Designing a minibinder against a PqqD family protein

A phenylalanine sits on a strand of the target, flanked in sequence by an arginine and several acidic residues. It belongs to a site formed mostly of strands on an HPr-rel-A system PqqD family protein from Chitinimonas sp. BJB300.

Target sequence: MPLNVAMHQALWFTHSSFPLEIRSFDEDCLVFHPGAGDTFVLDAFSGFLLSLLSPAAQDGVQLTSLVAAGLGVAIDQSLHDQVDGCLSDLYGLGLIECDTQ

Starting binder, 85 residues: RRKRPFSPEGQEALDEIEEIEREVEEIEAEPELSSEELEERIVDIIRRALRVISYIRRYSDDEEAKRIVRSILARLLIALREALQ

Computed backbone of the complex, before any changes:
Amino acid sequence: MPLNVAMHQALWFTHSSFPLEIRSFDEDCLVFHPGAGDTFVLDAFSGFLLSLLSPAAQDGVQLTSLVAAGLGVAIDQSLHDQVDGCLSDLYGLGLIECDTQ
Amino acid sequence: RRKRPFSPEGQEALDEIEEIEREVEEIEAEPELSSEELEERIVDIIRRALRVISYIRRYSDDEEAKRIVRSILARLLIALREALQ
């Protein structure tokens, strides 16, 4: 596989062996990680982003497009930054993984 | 007796956690409730627990209280999944 700029875009995904249970309650999203036995309370945006990753791995560009379509908002740099920040936060919580290599 | 930060908001959150724990124990002890009654009760308790943890995050640094509420939420999610089957 040749290395190029596309290899620097992380492919994000949830752990397939222990599917997350995600449920929305108004402005909050409740996530249960059965493998770790942990429960997380996220805002609605983070929960929505996580639900887009549940069925399939996505990169940040794909996620931003899906978020824009799902929320009925324009794609702009602010939305890209929000998605990137949310991915970083979810990764830090151990709810998602990435594959850059 | 454990030492705790004393704030009116923090104590109110701890008191509500105790009420929620009792209600969860009642649900776990009453398996004869209909699925509809059980679901409605569990969802109501989940919403109250979410308000409590939001309150703790805003007005307190009590990590133990947050851990307790997250544990309660996990039990409620399990109960909700079973009620929906």

Every complex here is a computed model, and every binding outcome is a prediction drawn from those models, with nothing measured. The binder meets the site with helices 2 and 3. Each mutant is made from the best design so far, called the parent, and compared with it.

1. Binder R57, on helix 2, rests against target V41 and hydrogen-bonds to its backbone, while L77, on helix 3, lies on target R23, L30 and F32. With R57N/L77R, is binding tightened or loosened? Prediction: loosened, by the look of it, so the parent stays. The mutant has no reliable docked position. Asparagine may be too short to reach V41, and arginine brings charge to a largely nonpolar patch beside another arginine. Either could be responsible.

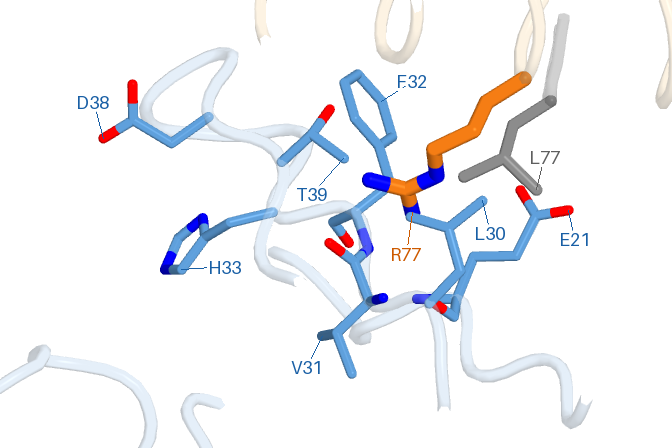
L77R laid onto the parent's pose near target E21, L30 and F32, with the old side chain gray, the new one orange and target residues blue. In every panel, a dashed line is a polar contact in that particular model; some don't hold up in repeat predictions, and the text doesn't count them.

2. On helix 2, binder R47 forms a salt bridge with D26 in a target loop, and on helix 3, L84 just grazes target R23. Is R47W/L84V good or bad for binding? Prediction: bad, and both edits are dropped. The model cannot place this mutant with confidence. Tryptophan has no charge to pair with D26, a plausible cost, though the effect of V84 cannot be separated out.

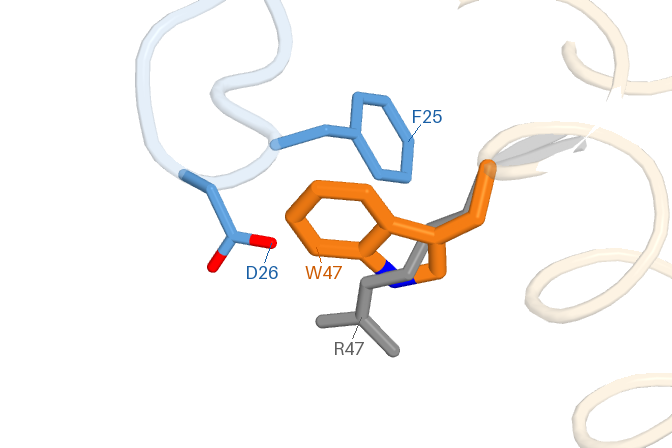
R47W laid onto the parent's pose beside target F25 and D26.

3. Binder R70, on helix 3, only brushes target T39, and L77 covers target R23, L30 and F32. Is R70F/L77I worth making? Prediction: not for binding; no change is expected, and the parent stands. F70 settles against target T39 and V41, while I77 keeps L30 and F32 but gives up R23. A gain and a loss may cancel, or neither may matter much.

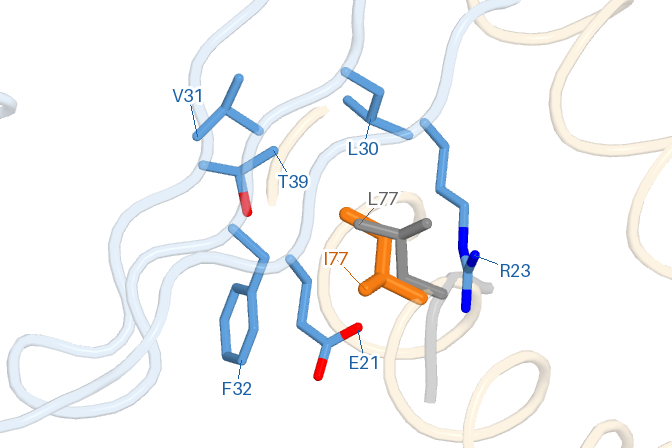
L77I among target R23, L30 and F32.

4. Binder R57 touches both the side chain and the backbone of target V41. What would you expect from R57K? Prediction: roughly unchanged binding, so the edit is not kept. K57 makes no lasting contact with the target, while binder L50 picks up target L30. The hydrogen bond to V41 seems dispensable here, at least when another long, flexible, positive side chain takes over.

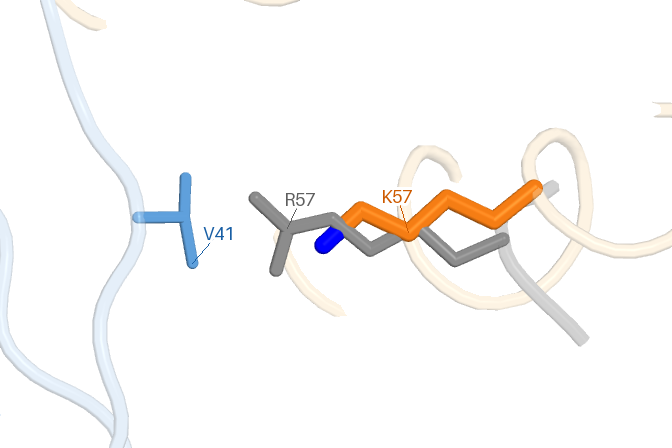
R57K next to target V41.

5. Binder L50, on helix 2, nestles among target F25, D28 and V41, and L84 has only a glancing contact with target R23. What does L50F/L84Y do to binding strength? Prediction: it decreases, and the parent remains. No dependable complex emerges. A rigid phenyl ring may be too large for the space leucine fills, although the tyrosine could also be at fault.

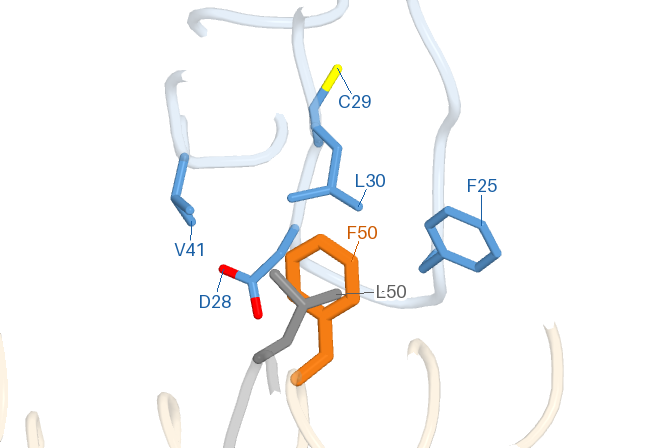
L50F among target F25, D28, L30 and V41.

6. Binder I20, on helix 1, and S54, on helix 2, have no regular partner on the target, and V43, also on helix 2, skims target F25. Where does I20L/V43E/S54R land relative to the parent? Prediction: above it, and this mutant becomes the parent. E43 forms a salt bridge with target R23, and R54 lies against target E27 and D28, pairing with their charges. Binder R47 also comes to rest on target F25, while L20 stays out of the interface. Matching the target's charges is the likely benefit, but no single edit can take the credit.

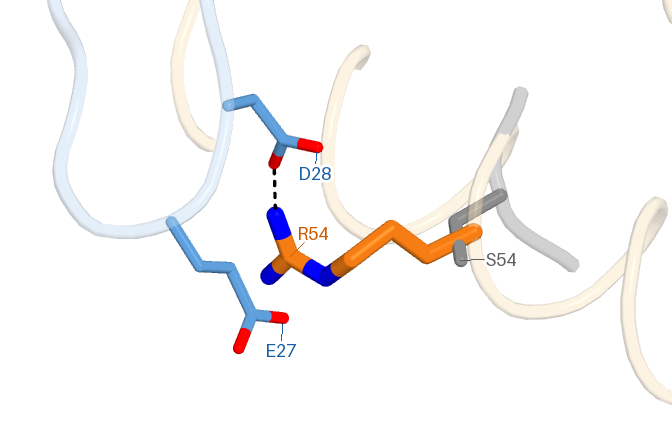
S54R beside target E27 and D28.

7. Along helix 3, binder L73 leans on target L30, L77 on L30 and F32, and I78 lightly on F32. Does L73I/L77A/I78L tighten or loosen binding? Prediction: it appears to loosen it, and none of the edits is retained. The docking becomes uncertain. Alanine probably leaves the nonpolar L30 and F32 surface poorly covered, and the altered branching at 73 and 78 may add to the problem.

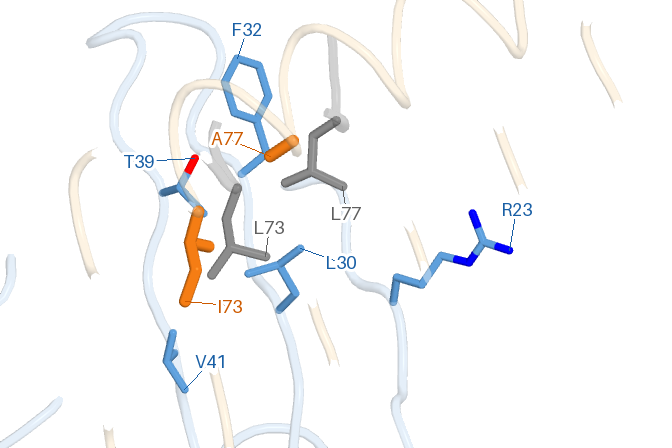
L73I and L77A facing target R23, L30 and F32.

8. On helix 2, binder L50 contacts target F25, D28 and V41, and I53 also touches V41. Is L50I/I53V good or bad for binding? Prediction: good, and both edits pass into the new parent. I50 and V53 keep the same partners. Elsewhere, the backbone of binder R70 gains a hydrogen bond to target T39, and R54 lets go of target E27. The new shapes may let the helices seat more snugly, but the contacts alone do not explain the gain.

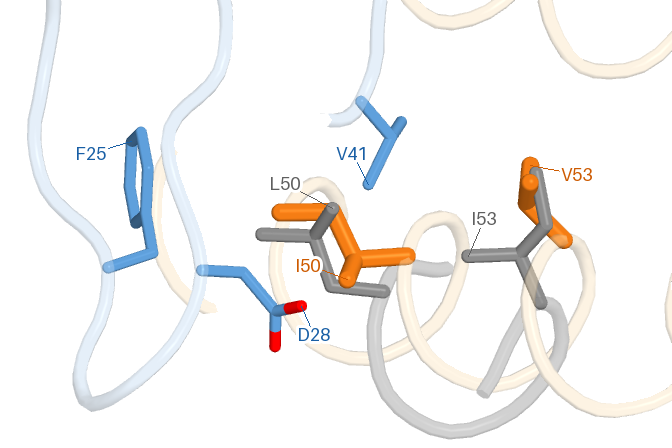
L50I and I53V against target F25, D28 and V41.

9. Binder R57 still holds target V41, and R70 bonds through its backbone to target T39. Is R57W/R70H worth trying? Prediction: probably not; binding is expected to fall, so the parent is unchanged. W57 loses hold of the target. H70 keeps the backbone bond and adds hydrogen bonding to the backbone and side chain of T39, while binder R54 reaches the backbone of target L42. Since lysine also lost V41 without apparent cost, tryptophan's bulk or lack of charge may be the trouble.

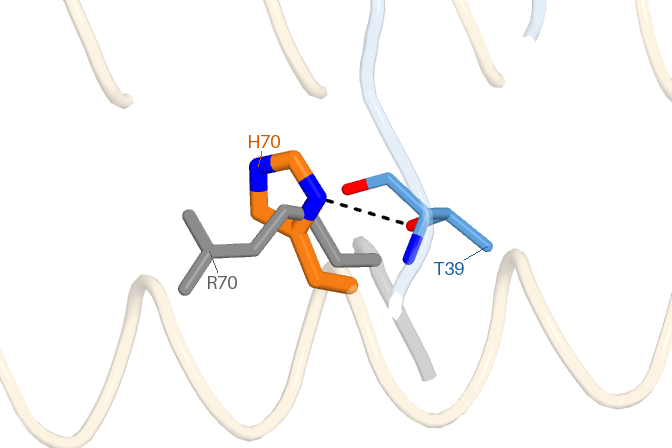
R70H beside target T39.

10. Binder R47 lies on target F25, R54 pairs with target D28, and R81, on helix 3, pairs with target E21. What would you expect from R47W/R54H/R81T? Prediction: much weaker binding, most likely, and the mutant is discarded. No convincing pose is found. The edits strip positive charge from a face that meets several acidic target residues, which probably explains the fall, though their separate shares are unknown.

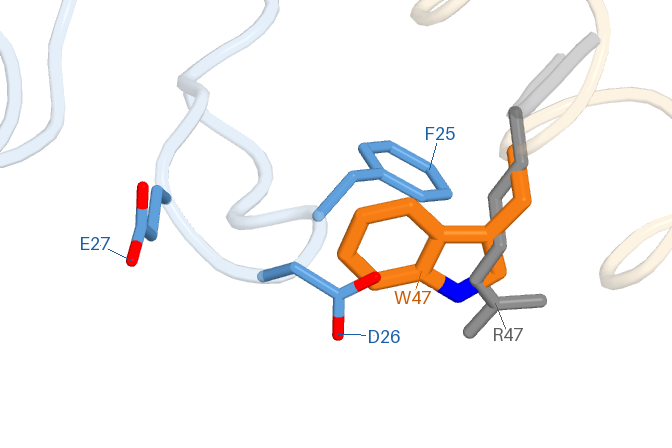
R47W laid onto the parent's pose near target F25, D26 and E27.

11. In the current parent, binder E43 rests on target F25, and the backbone of R70 bonds to target T39. How does E43L/R70Y affect binding strength? Prediction: it drops sharply, and the parent is kept. The binder's placement is no longer trustworthy. Leucine removes a negative charge near target R23, and tyrosine may fit poorly by T39. Phenylalanine at 70 was tolerated in mutant 3, so a ring alone is unlikely to be the cause.

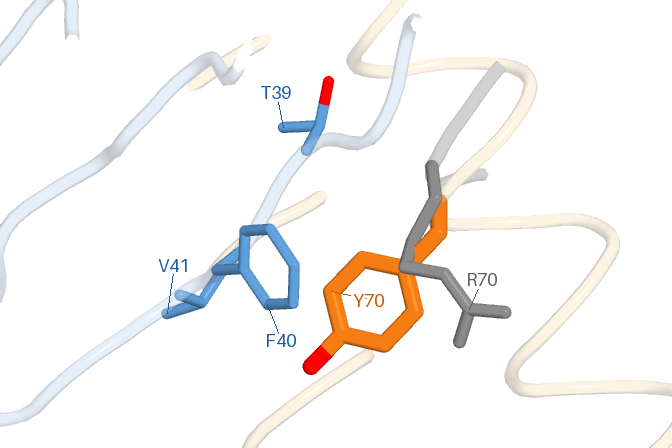
R70Y near target T39, F40 and V41.

12. Binder R70 holds target T39 only through its own backbone. Where does R70H, by itself, land relative to the parent? Prediction: far above it, making this the new parent. H70 hydrogen-bonds with both the backbone and side chain of T39 and sits against target F40, while binder R54 adds packing against target D28. A compact ring that can donate and accept hydrogen bonds seems well suited to this strand. Mutant 9 had the same edit on the same parent, so R57W evidently masked its benefit.

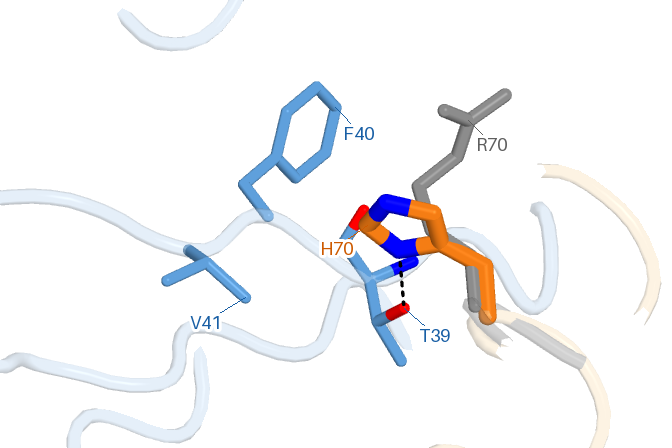
R70H alongside target T39, F40 and V41.

13. Binder I50 fits among target F25, D28 and V41. With I50L, is binding tightened or loosened? Prediction: loosened, it seems, so isoleucine stays. L50 keeps F25 and V41 but loses D28, and binder L73 slips off target T39. The side chains are the same size, so shape is the likely difference, with isoleucine branching closer to the backbone. This suggests that L50I contributed to the gain in mutant 8.

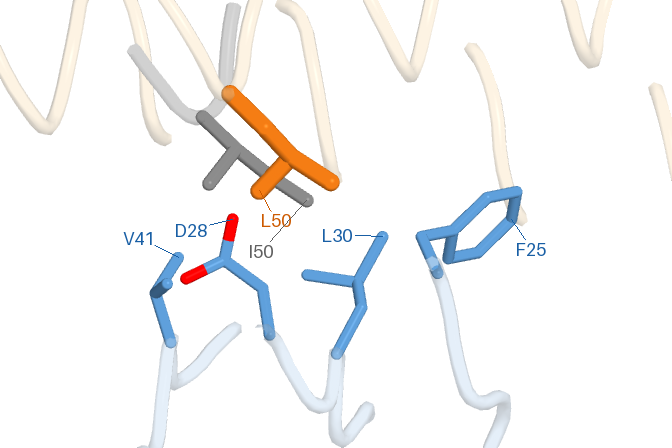
I50L among target F25, D28, L30 and V41.

14. Binder R57 engages target V41, L73 lies across target L30 and T39, and L84 is at the fringe of target R23. Is R57V/L73Y/L84E good or bad for binding? Prediction: very bad, and the parent carries on. The model settles on no credible arrangement. Tyrosine may crowd L30 and T39, and valine lacks the reach and charge of arginine, but the damage cannot be assigned to one edit.

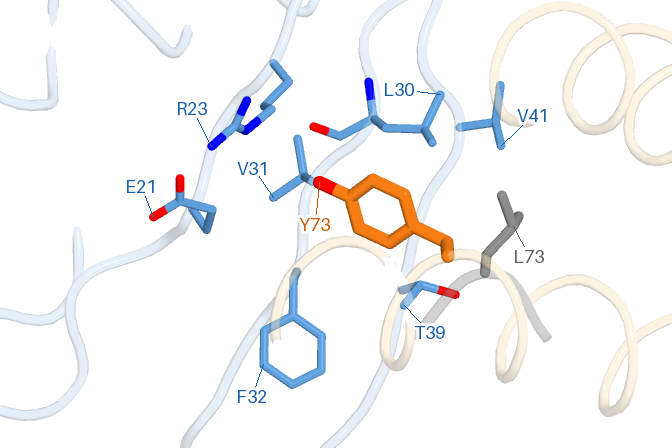
L73Y near target L30, F32, T39 and V41.

15. Binder R47 rests on target F25 and pairs with D26, L73 covers target L30 and T39, and its neighbor A74 lightly meets target F32, G37 and T39. Is R47Q/L73M/A74I worth it? Prediction: probably not; a large fall in binding is expected, and the edits are set aside. The pose is again unreliable. Glutamine cannot form the salt bridge, isoleucine may need more room than alanine leaves, and methionine may fit less neatly than leucine.

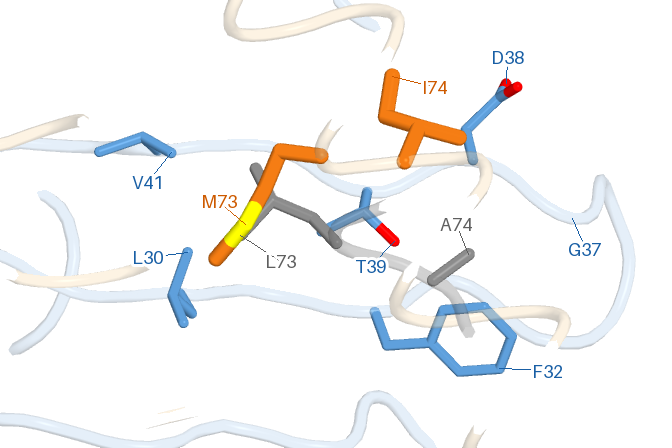
L73M and A74I facing target L30, F32, G37 and T39.

16. Binder P31, in a loop, and D44, on helix 2, make no consistent target contact, while L77 lies on target L30 and F32. What would you expect from P31V/D44S/L77W? Prediction: stronger binding, probably, and all the edits are kept. W77 spreads over target E21, R23, L30 and F32 and hydrogen-bonds to E21. Binder E39 and E43 both gain salt bridges to target R23, while V31 and S44 remain without partners. The broad indole, with its polar NH, suits a nonpolar patch edged by charges and is the likeliest contributor, though it is not tested alone.

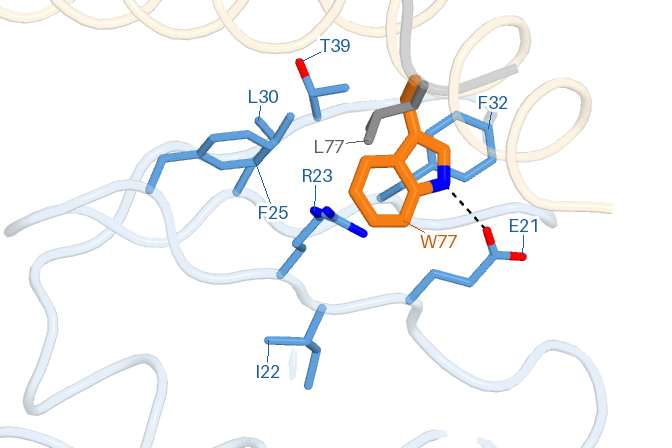
L77W over target E21, R23, L30 and F32.

Mutant 16 is the best design overall, carrying I20L/P31V/V43E/D44S/L50I/I53V/S54R/R70H/L77W. Its interface is confidently modelled, and it is predicted to bind far better than the starting binder.

Final binder: RRKRPFSPEGQEALDEIEELEREVEEIEAEVELSSEELEERIESIIRRAIRVVRYIRRYSDDEEAKRIVHSILARLWIALREALQ

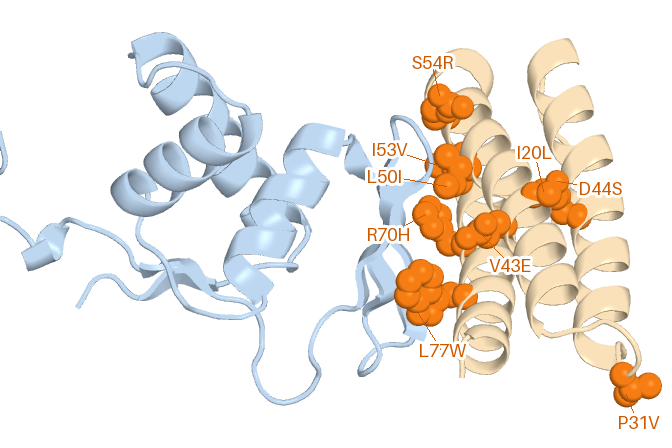
The final complex, with the target pale blue, the binder pale orange and the side chains that differ from the start shown as orange spheres.

The predictions favor a closely fitted nonpolar center over target F25, L30, F32 and V41. Binder I46, I50, V53, L73, W77 and I78 supply it, with isoleucine preferred to leucine at 50 and room for a large ring at 77. The clearest single preference is histidine at 70, hydrogen-bonding to target T39 and packing against F40.

Around that center, the models favor complementary charges: binder E39 and E43 for target R23, and binder R47, R54 and R81 for target D26, D28 and E21, respectively. Position 57, beside target V41, accepts arginine or lysine, but tryptophan is disfavored. The predictions also argue against removing the surrounding charges, placing aromatic rings at 50 or 73, enlarging A74, or putting alanine or arginine at 77. These last cautions are less certain, because each comes from mutants with several edits.